A phenylalanine in a surface loop, right beside a methionine, is the landmark of this site on the TNase-like domain-containing protein from a Geminicoccaceae bacterium. Every structure and outcome here reflects a model's prediction, and none comes from an experiment.

Target: MQPPVGKATVFRRIFRAGAVSFLFSLACSGLAVAQTVDGLARVGDDGRISVSGHTFRLYGIDLARLGRDCRTTRRPVRCADKSVLVLRDIVDGFVHCHPAGGDEALCTIAGKRMFDERIDIAERLLIEGFAFAGENAPARYRRLERVARSRENGVWGDDFIDIR

Starting 64-residue minibinder: MTLFERLVELAERNGYSIEEDDRGRYWLLIPEEGGSYQAVRFDRSDPDLQIAIRELERRERRRR

The predicted pose of the binder on its target:
């Protein structure tokens, strides 16, 4: 259960006027690991996701880095900065993160249509060509990277070259 | 009663909440097992409101 503290400062609860009393008795299972960390998220300049007082790296990927991983011929663009900007566009609203050990988490966002299944943020970055599957990534992540490469998405496209 | 007011009443009746974030967007929060929730973004447009109302009514009927 996510504590309501930080949420009360950024949200206006919308409800009909009326006396509603919630008696919530929480037996604190503070070591109930694997608990989802939910809330509005921010993306730092280093590509970390901050949500409800926690800061995570996305499990299983590395964001595309400037230099050796991408280039552009049209404008000077640092690929790491572009990937962070893409991540910020993806992370728009509520995020649900499942801690995956250390400072990593598998984080999801709402699907494209209302009530659709959540979308894995890492998968979206991979298929759009702004992340690479890490050394110990799930096979699914490696497949998505290969698809992004074959489709020339993101950093795999001809518009990206190294800028010295 | 507007469609938005209808949705609010339906959500409250089922123990859900509707929240507006600091960017003016609306979220229907539906509790899930394990203490989490499903957060469904919607606009206060008639299409979105109708979709949300229909879905909540469908879920309500399934719980009969």
């Amino acid at each position: 259960m996510q504590p309501p503290v930080g949420k009360a400062t950024v949200f206006r609860r919308i409800f009909r006027a009326g006396a509603v009393s919630f008696l919530f008795s929480l037996a604190c299972s503070g070591l109930a690991v694997a608990q989802t960390v939910d809330g509005l998220a921010r993306v730092g300049d280093d590509g970390r996701i901050s949500v409800s007082g926690h800061t995570f790296r996305l499990y299983g990927i590395d964001l595309a880095r400037l230099g050796r991983d991408c280039r552009t011929t049209r404008r000077p663009v640092r690929c790491a900065d572009k990937s962070v900007l893409v991540l910020r566009d993806i992370v728009d609203g509520f995020v649900h993160c499942h801690p995956a050990g250390g400072d990593e988490a598998l984080c999801t966002i709402a699907g494209k249509r209302m009530f659709d299944e959540r979308i894995d943020i890492a998968e979206r970055l991979l298929i759009e060509g702004f992340a690479f599957a890490g050394e110990n990534a799930p096979a699914r992540y490696r497949r998505l990277e290969r698809v992004a490469r074959s489709r020339e998405n993101g950093v795999w496209g001809d518009d990206f070259i190294d800028i010295r | 009663m507007t469609l938005f007011e209808r949705l609010v009443e339906l959500a409250e009746r089922n123990g859900y909440s509707i929240e507006e974030d600091d960017r003016g967007r609306y979220w229907l929060l539906i509790p899930e097992e394990g203490g989490s929730y499903q957060a469904v973004r919607f606009d206060r447009s008639d299409p979105d409101l109708q979709i949300a109302i229909r879905e909540l009514e469908r879920r309500e009927r399934r719980r009969r």

The binder's third strand and second helix cover that pair, target M114 and F115, while its second and third strands meet target F94. Each mutant builds on the best version so far, the working design, and all swaps are in the binder.

## Mutant 1: positions 34 and 35

G goes to Y at both positions 34 and 35. Loop residue G34 grazes target Q35, while G35, on the third strand, has no lasting contact. The predicted hold is neither tighter nor looser, so the working design stays. The pose shifts and the tyrosines only skim target T36 and D38, apparently burying too little to matter.

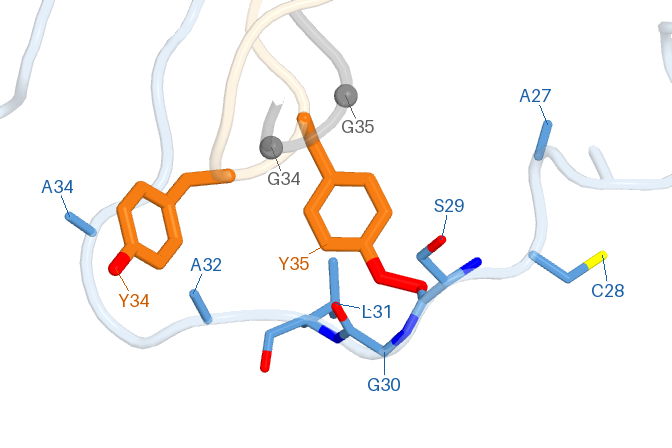
G34Y and G35Y near target residues A27 to A32 and A34, with old side chains gray, new ones orange and the target blue. Each close-up shows one of several predicted models, with close polar atoms joined by dashes; some don't hold up in repeat predictions, and the text doesn't count them.

## Mutant 2: positions 4, 30 and 32

The swaps are F to Q at position 4, I to F at 30 and E to Q at 32. First-helix F4 rests on target I14; on the second strand, I30 brushes target F115 and E32 forms a salt bridge with target R118. Afterward, the binder is predicted to hold far more loosely, and it has no reliable pose. Neutralizing E32 is a plausible cause, but it isn't isolated.

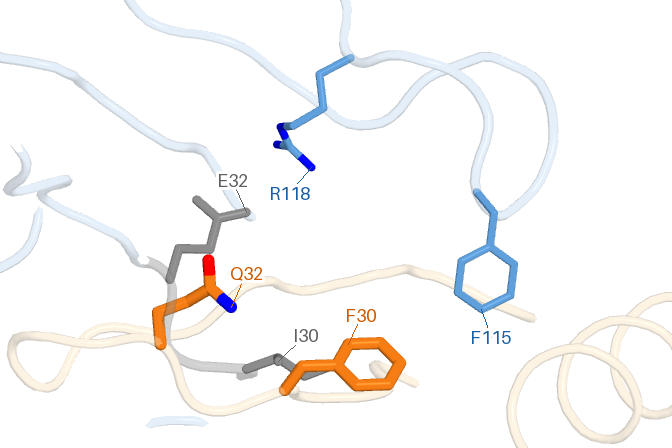
I30F and E32Q beside target F115 and R118.

## Mutant 3: position 45

S to N at position 45 changes a loop residue with no persistent target contact. Predicted affinity turns out lower. The model cannot place the binder with confidence, and the contacts don't explain why.

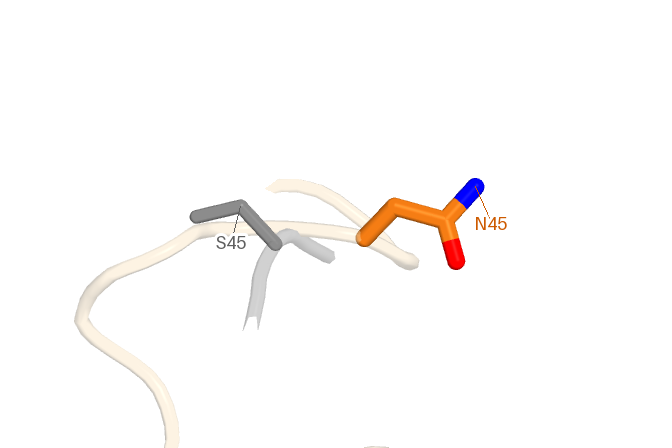
S45N on the earlier pose, with no target residue in range.

## Mutant 4: positions 28 and 52

L to F at position 28 comes with A to T at 52. Second-strand L28 lies against target F115, and second-helix A52 grazes target M114 and F115. The computed result is far weaker binding, with no dependable pose. Both replacements are larger, so either could crowd the space around target F115.

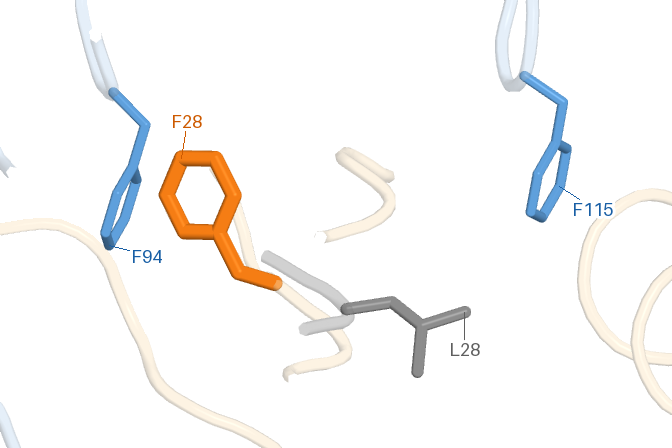
L28F on the earlier pose, near target F94 and F115.

## Mutant 5: positions 23, 63 and 64

This mutant has R to K at position 23, R to A at 63 and R to Q at 64. Loop residue R23 pairs with target D92; the C-terminal arginines have no steady partner. The complex is predicted to be more stable, and this becomes the working design.

K23 keeps the salt bridge, and A63 and Q64 remain unengaged. The pose shifts, with binder R25 losing its packing against target D92 but keeping its charge pairing. Trimming surplus positive charge may help, though no single swap can take the credit.

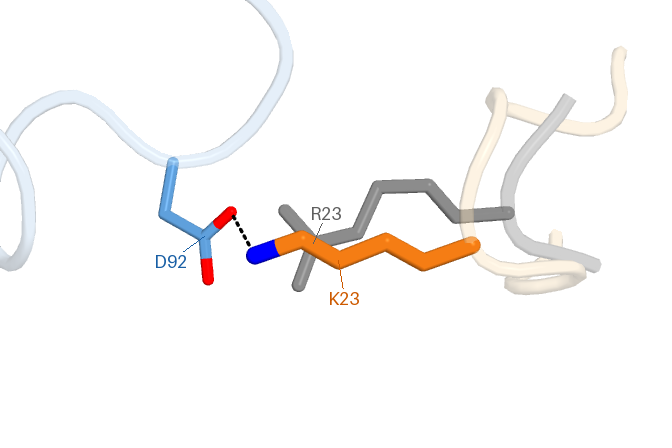
R23K beside target D92.

## Mutant 6: position 62

R to A at position 62 removes a second-helix arginine that has no regular target contact. In silico, affinity is on par with the working design, and the swap isn't kept. The alanine is equally idle, so shedding more charge here seems to add nothing.

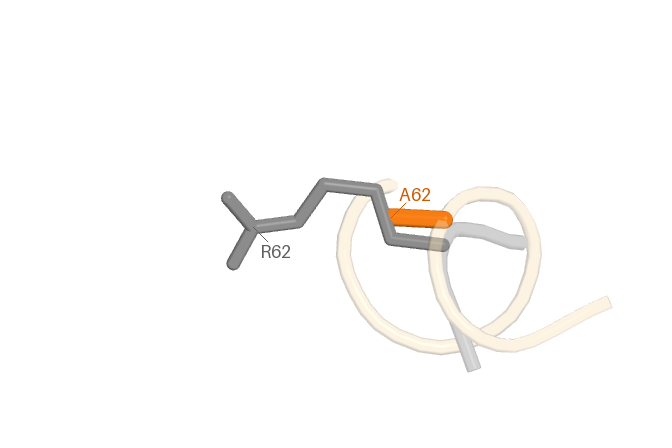
R62A, with no target residue nearby.

## Mutant 7: position 32

E to I at position 32 replaces the partner of target R118. The modelled hold is far looser, with no trustworthy pose. Isoleucine cannot offset arginine's charge, and because this swap comes alone, it is good evidence that the salt bridge matters.

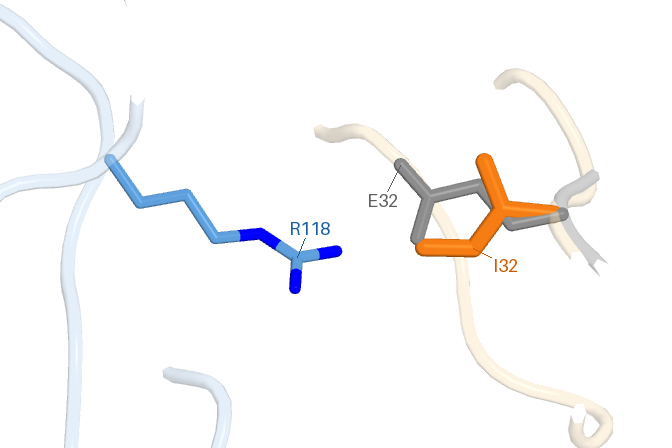
E32I on the earlier pose, beside target R118.

## Mutant 8: positions 32, 52 and 59

Here we have E to Q at position 32, A to G at 52 and R to L at 59. E32 pairs with target R118, while second-helix A52 grazes target M114 and F115, and R59 skims target F115. The binder is expected to hold far more loosely, and its placement becomes uncertain. Losing the acid again could suffice, though glycine may also destabilize the helix.

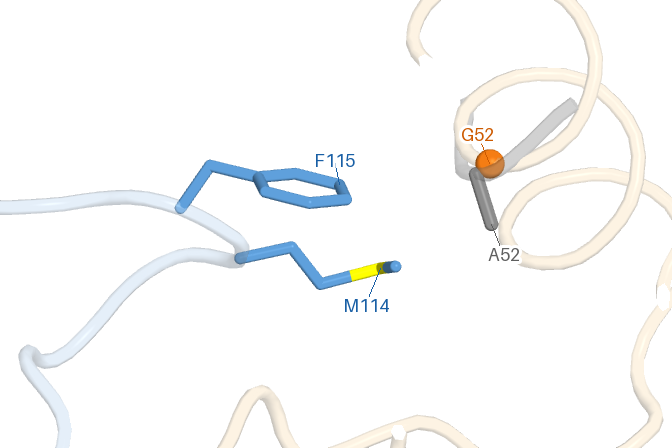
A52G on the earlier pose, near target M114 and F115.

## Mutant 9: position 23

K to E at position 23 reverses the charge of a salt-bridge partner of target D92. Computed affinity comes out lower. E23 sits close to that aspartate, so attraction has probably become repulsion.

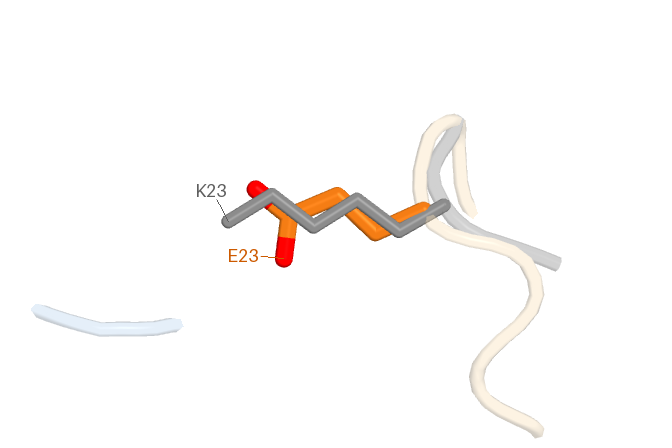
K23E with the old binder laid onto the new pose and no target residue drawn.

## Mutant 10: positions 19, 23 and 25

The swaps are E to W at position 19, K to R at 23 and R to H at 25. First-strand E19 now only grazes target F94, while K23 and second-strand R25 both pair with target D92. The calculation gives weaker binding.

In a shifted pose, W19 lies against target F11, R12, R13 and F24. R23 keeps its salt bridge, but H25, probably uncharged, merely brushes target D92. The binder regains contacts with target R12 and I14, and Y37 adds a backbone hydrogen bond to target D38. However, binder D21 leaves target L40, L28 leaves target F115, and S36 loses its hydrogen bond to target D38. The gains apparently don't cover the losses.

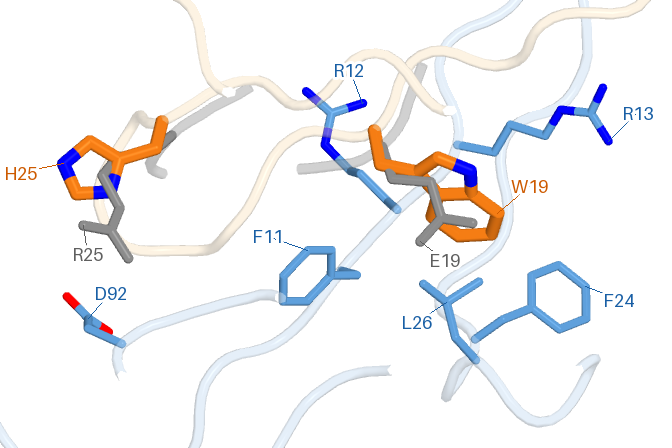
E19W and R25H, old binder laid onto the new pose, with target F11, R12, R13, F24, L26 and D92.

## Mutant 11: positions 28, 52 and 56

L to I at position 28 joins A to L at 52 and L to R at 56. L28 rests on target F115, A52 grazes target M114 and F115, and second-helix L56 has no lasting contact. The modelled complex is far less stable and lacks a convincing pose. Altered shapes around target F115 may spoil the fit, though the swaps can't be separated.

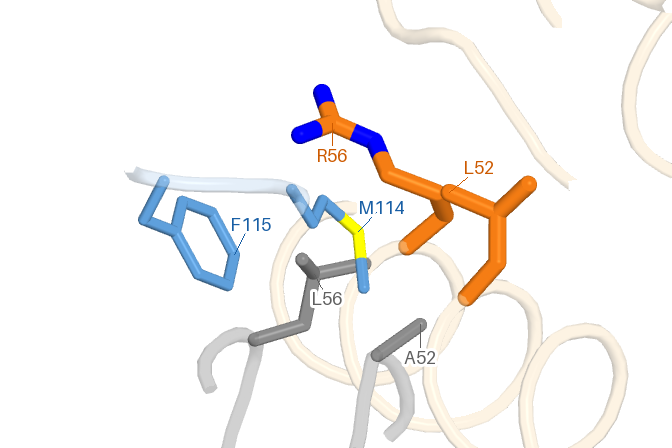
A52L and L56R near target M114 and F115.

## Mutant 12: positions 19, 36 and 55

This one combines E to P at position 19, S to R at 36 and E to P at 55. E19 brushes target F94, third-strand S36 touches target T36 and hydrogen-bonds to target D38, and second-helix E55 lies against target F115. In silico, affinity declines sharply and no reliable pose emerges. Proline lacks the backbone NH that strands and helices use, so the fold may suffer, and arginine may be too big for the serine's spot.

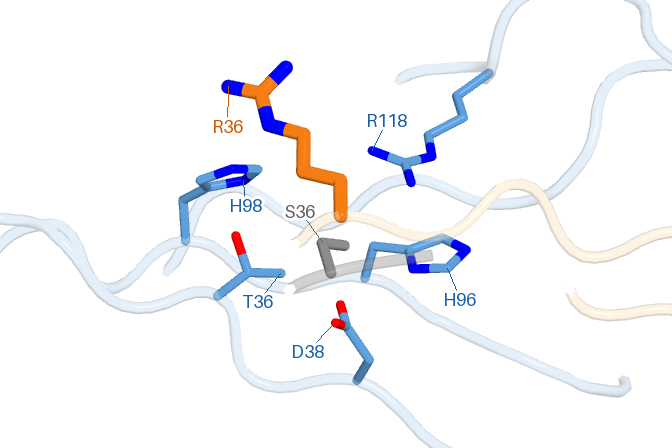
S36R on the earlier pose, near target T36, D38, H96, H98 and R118.

## Mutant 13: positions 41 and 43

R goes to L at position 41, and D to S at 43. Third-strand R41 grazes target M114, and loop residue D43 has no steady contact. The predicted hold is tighter, making this the working design. L41 still only grazes the methionine and S43 stays free, so the contacts don't explain the gain. A less charged neighborhood may suit that hydrophobic side chain.

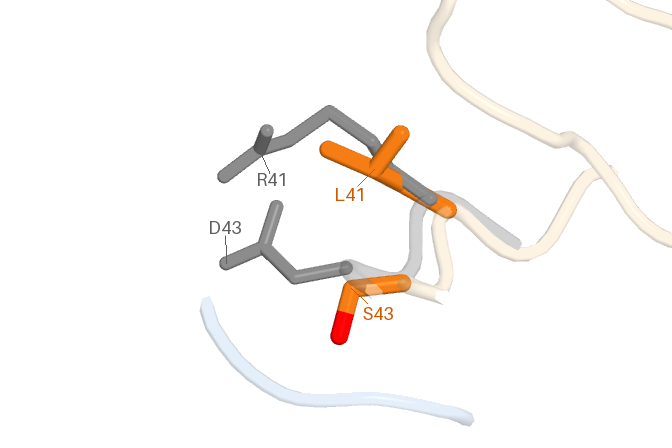
R41L and D43S, with no target residue close enough to draw.

## Mutant 14: position 20

E to R at position 20 changes a first-strand residue that paired with target R12 at the start but now has no stable partner. The binder is predicted to hold more tightly, and the swap is carried forward. The pose shifts and R20 lightly touches target L40. That seems too little to explain the gain; a better overall charge match is possible.

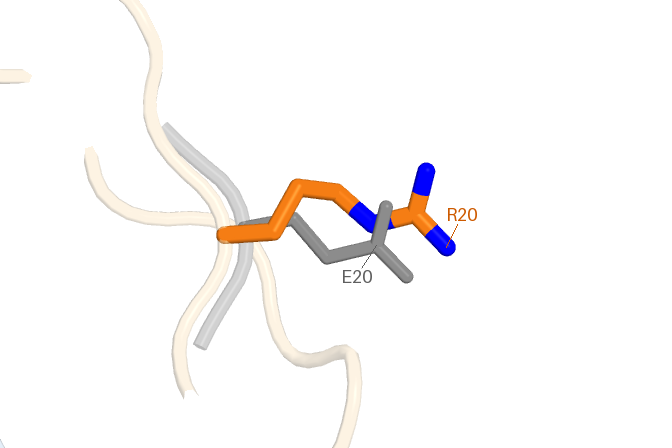
E20R with the old binder laid onto the new pose and no target residue drawn.

## Mutant 15: position 15

G to N at position 15 alters a loop residue with no sustained target contact. Predicted affinity turns out far lower. N15 makes no steady contact either, yet the binder docks differently. Perhaps the turn after the first helix relies on glycine's flexibility.

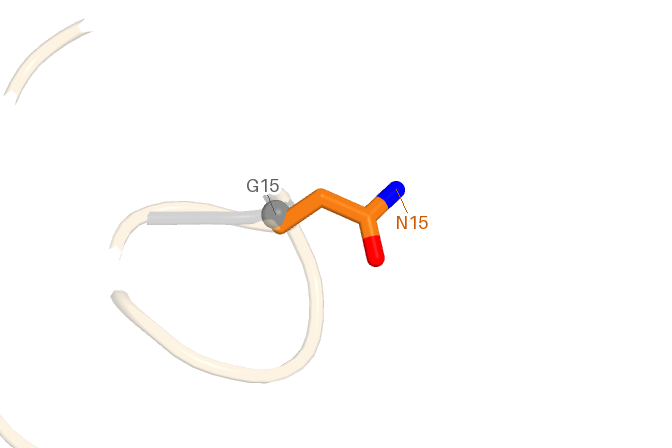
G15N with the old binder laid onto the new pose and no target residue in range.

## Mutant 16: positions 20, 40 and 59

The swaps are R to N at position 20, V to L at 40 and R to Q at 59. R20 skims target L40, third-strand V40 sits against target M114 and F115, and R59 brushes target F115. Computed binding is far weaker, with no settled pose. Leucine may overfill the valine's space, but losing either arginine could also contribute.

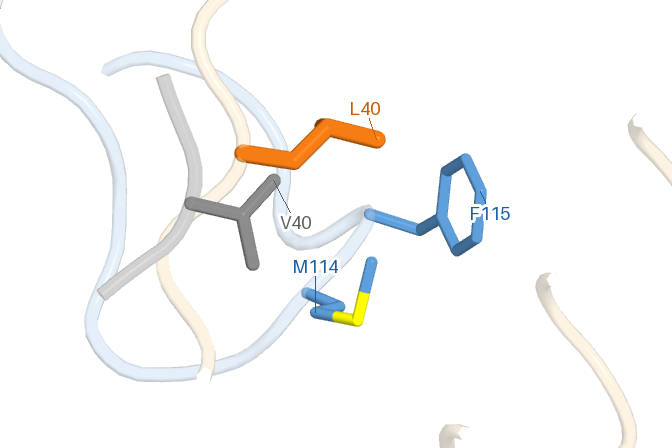
V40L beside target M114 and F115.

## Mutant 17: position 59

R to W at position 59 replaces the helix residue that lightly touches target F115. The complex is predicted to be far less stable. The binder takes a different pose in which W59 has no lasting target contact. The bulky ring may not fit this edge, or the charge may matter.

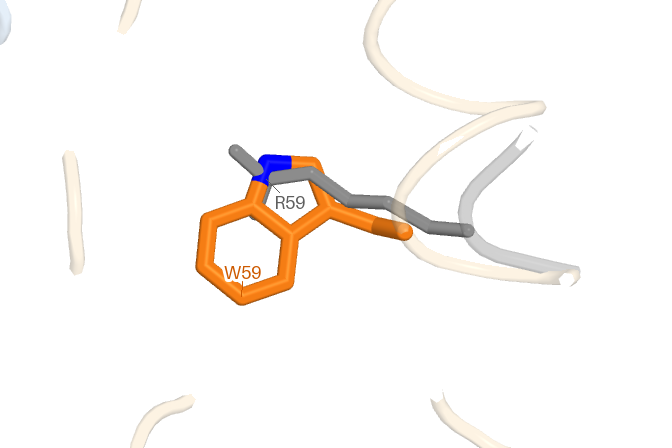
R59W with the old binder laid onto the new pose and no target residue nearby.

## What the target wants

The overall best is mutant 14, carrying E20R, R23K, R41L, D43S, R63A and R64Q. It has a confidently modelled interface and is predicted to bind far better than the start.

Final design: MTLFERLVELAERNGYSIERDDKGRYWLLIPEEGGSYQAVLFSRSDPDLQIAIRELERRERRAQ

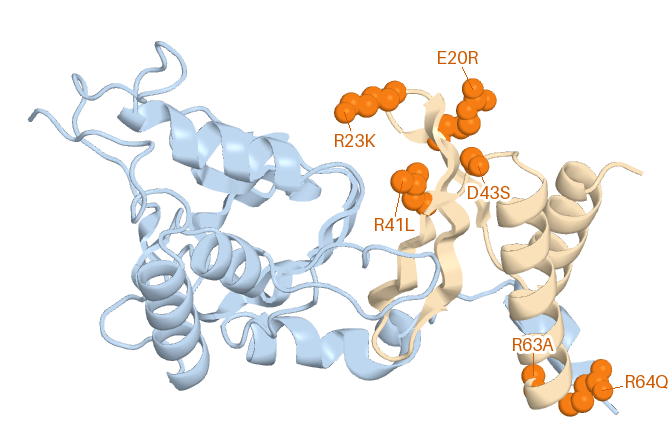
The final complex, target pale blue and binder pale orange, with changed side chains as orange spheres.

The predictions favor keeping the original hydrophobic core. Binder L28, V40, F42 and I51, flanked by D48 and E55, cover target M114 and F115. Binder W27, L29, Y37 and A39 surround target F94, with Y37 also hydrogen-bonding to target G39 and R118.

Around that core, they favor matched charges: an acid at binder position 32 for target R118, and bases at 23 and 25 for target D92. Binder D22 also pairs with target R42, and the small, polar S36 hydrogen-bonds to target D38. The predicted gains come at the margins, with R at binder position 20 and fewer charges at 41, 43, 63 and 64, the latter tested only in groups.

Avoid removing the acid at 32, placing one at 23, putting W at 59, or introducing N at 15 or 45. Reshaping 28, 40 or 52 and adding prolines to strands or helices also look risky, though that evidence comes only from combined swaps.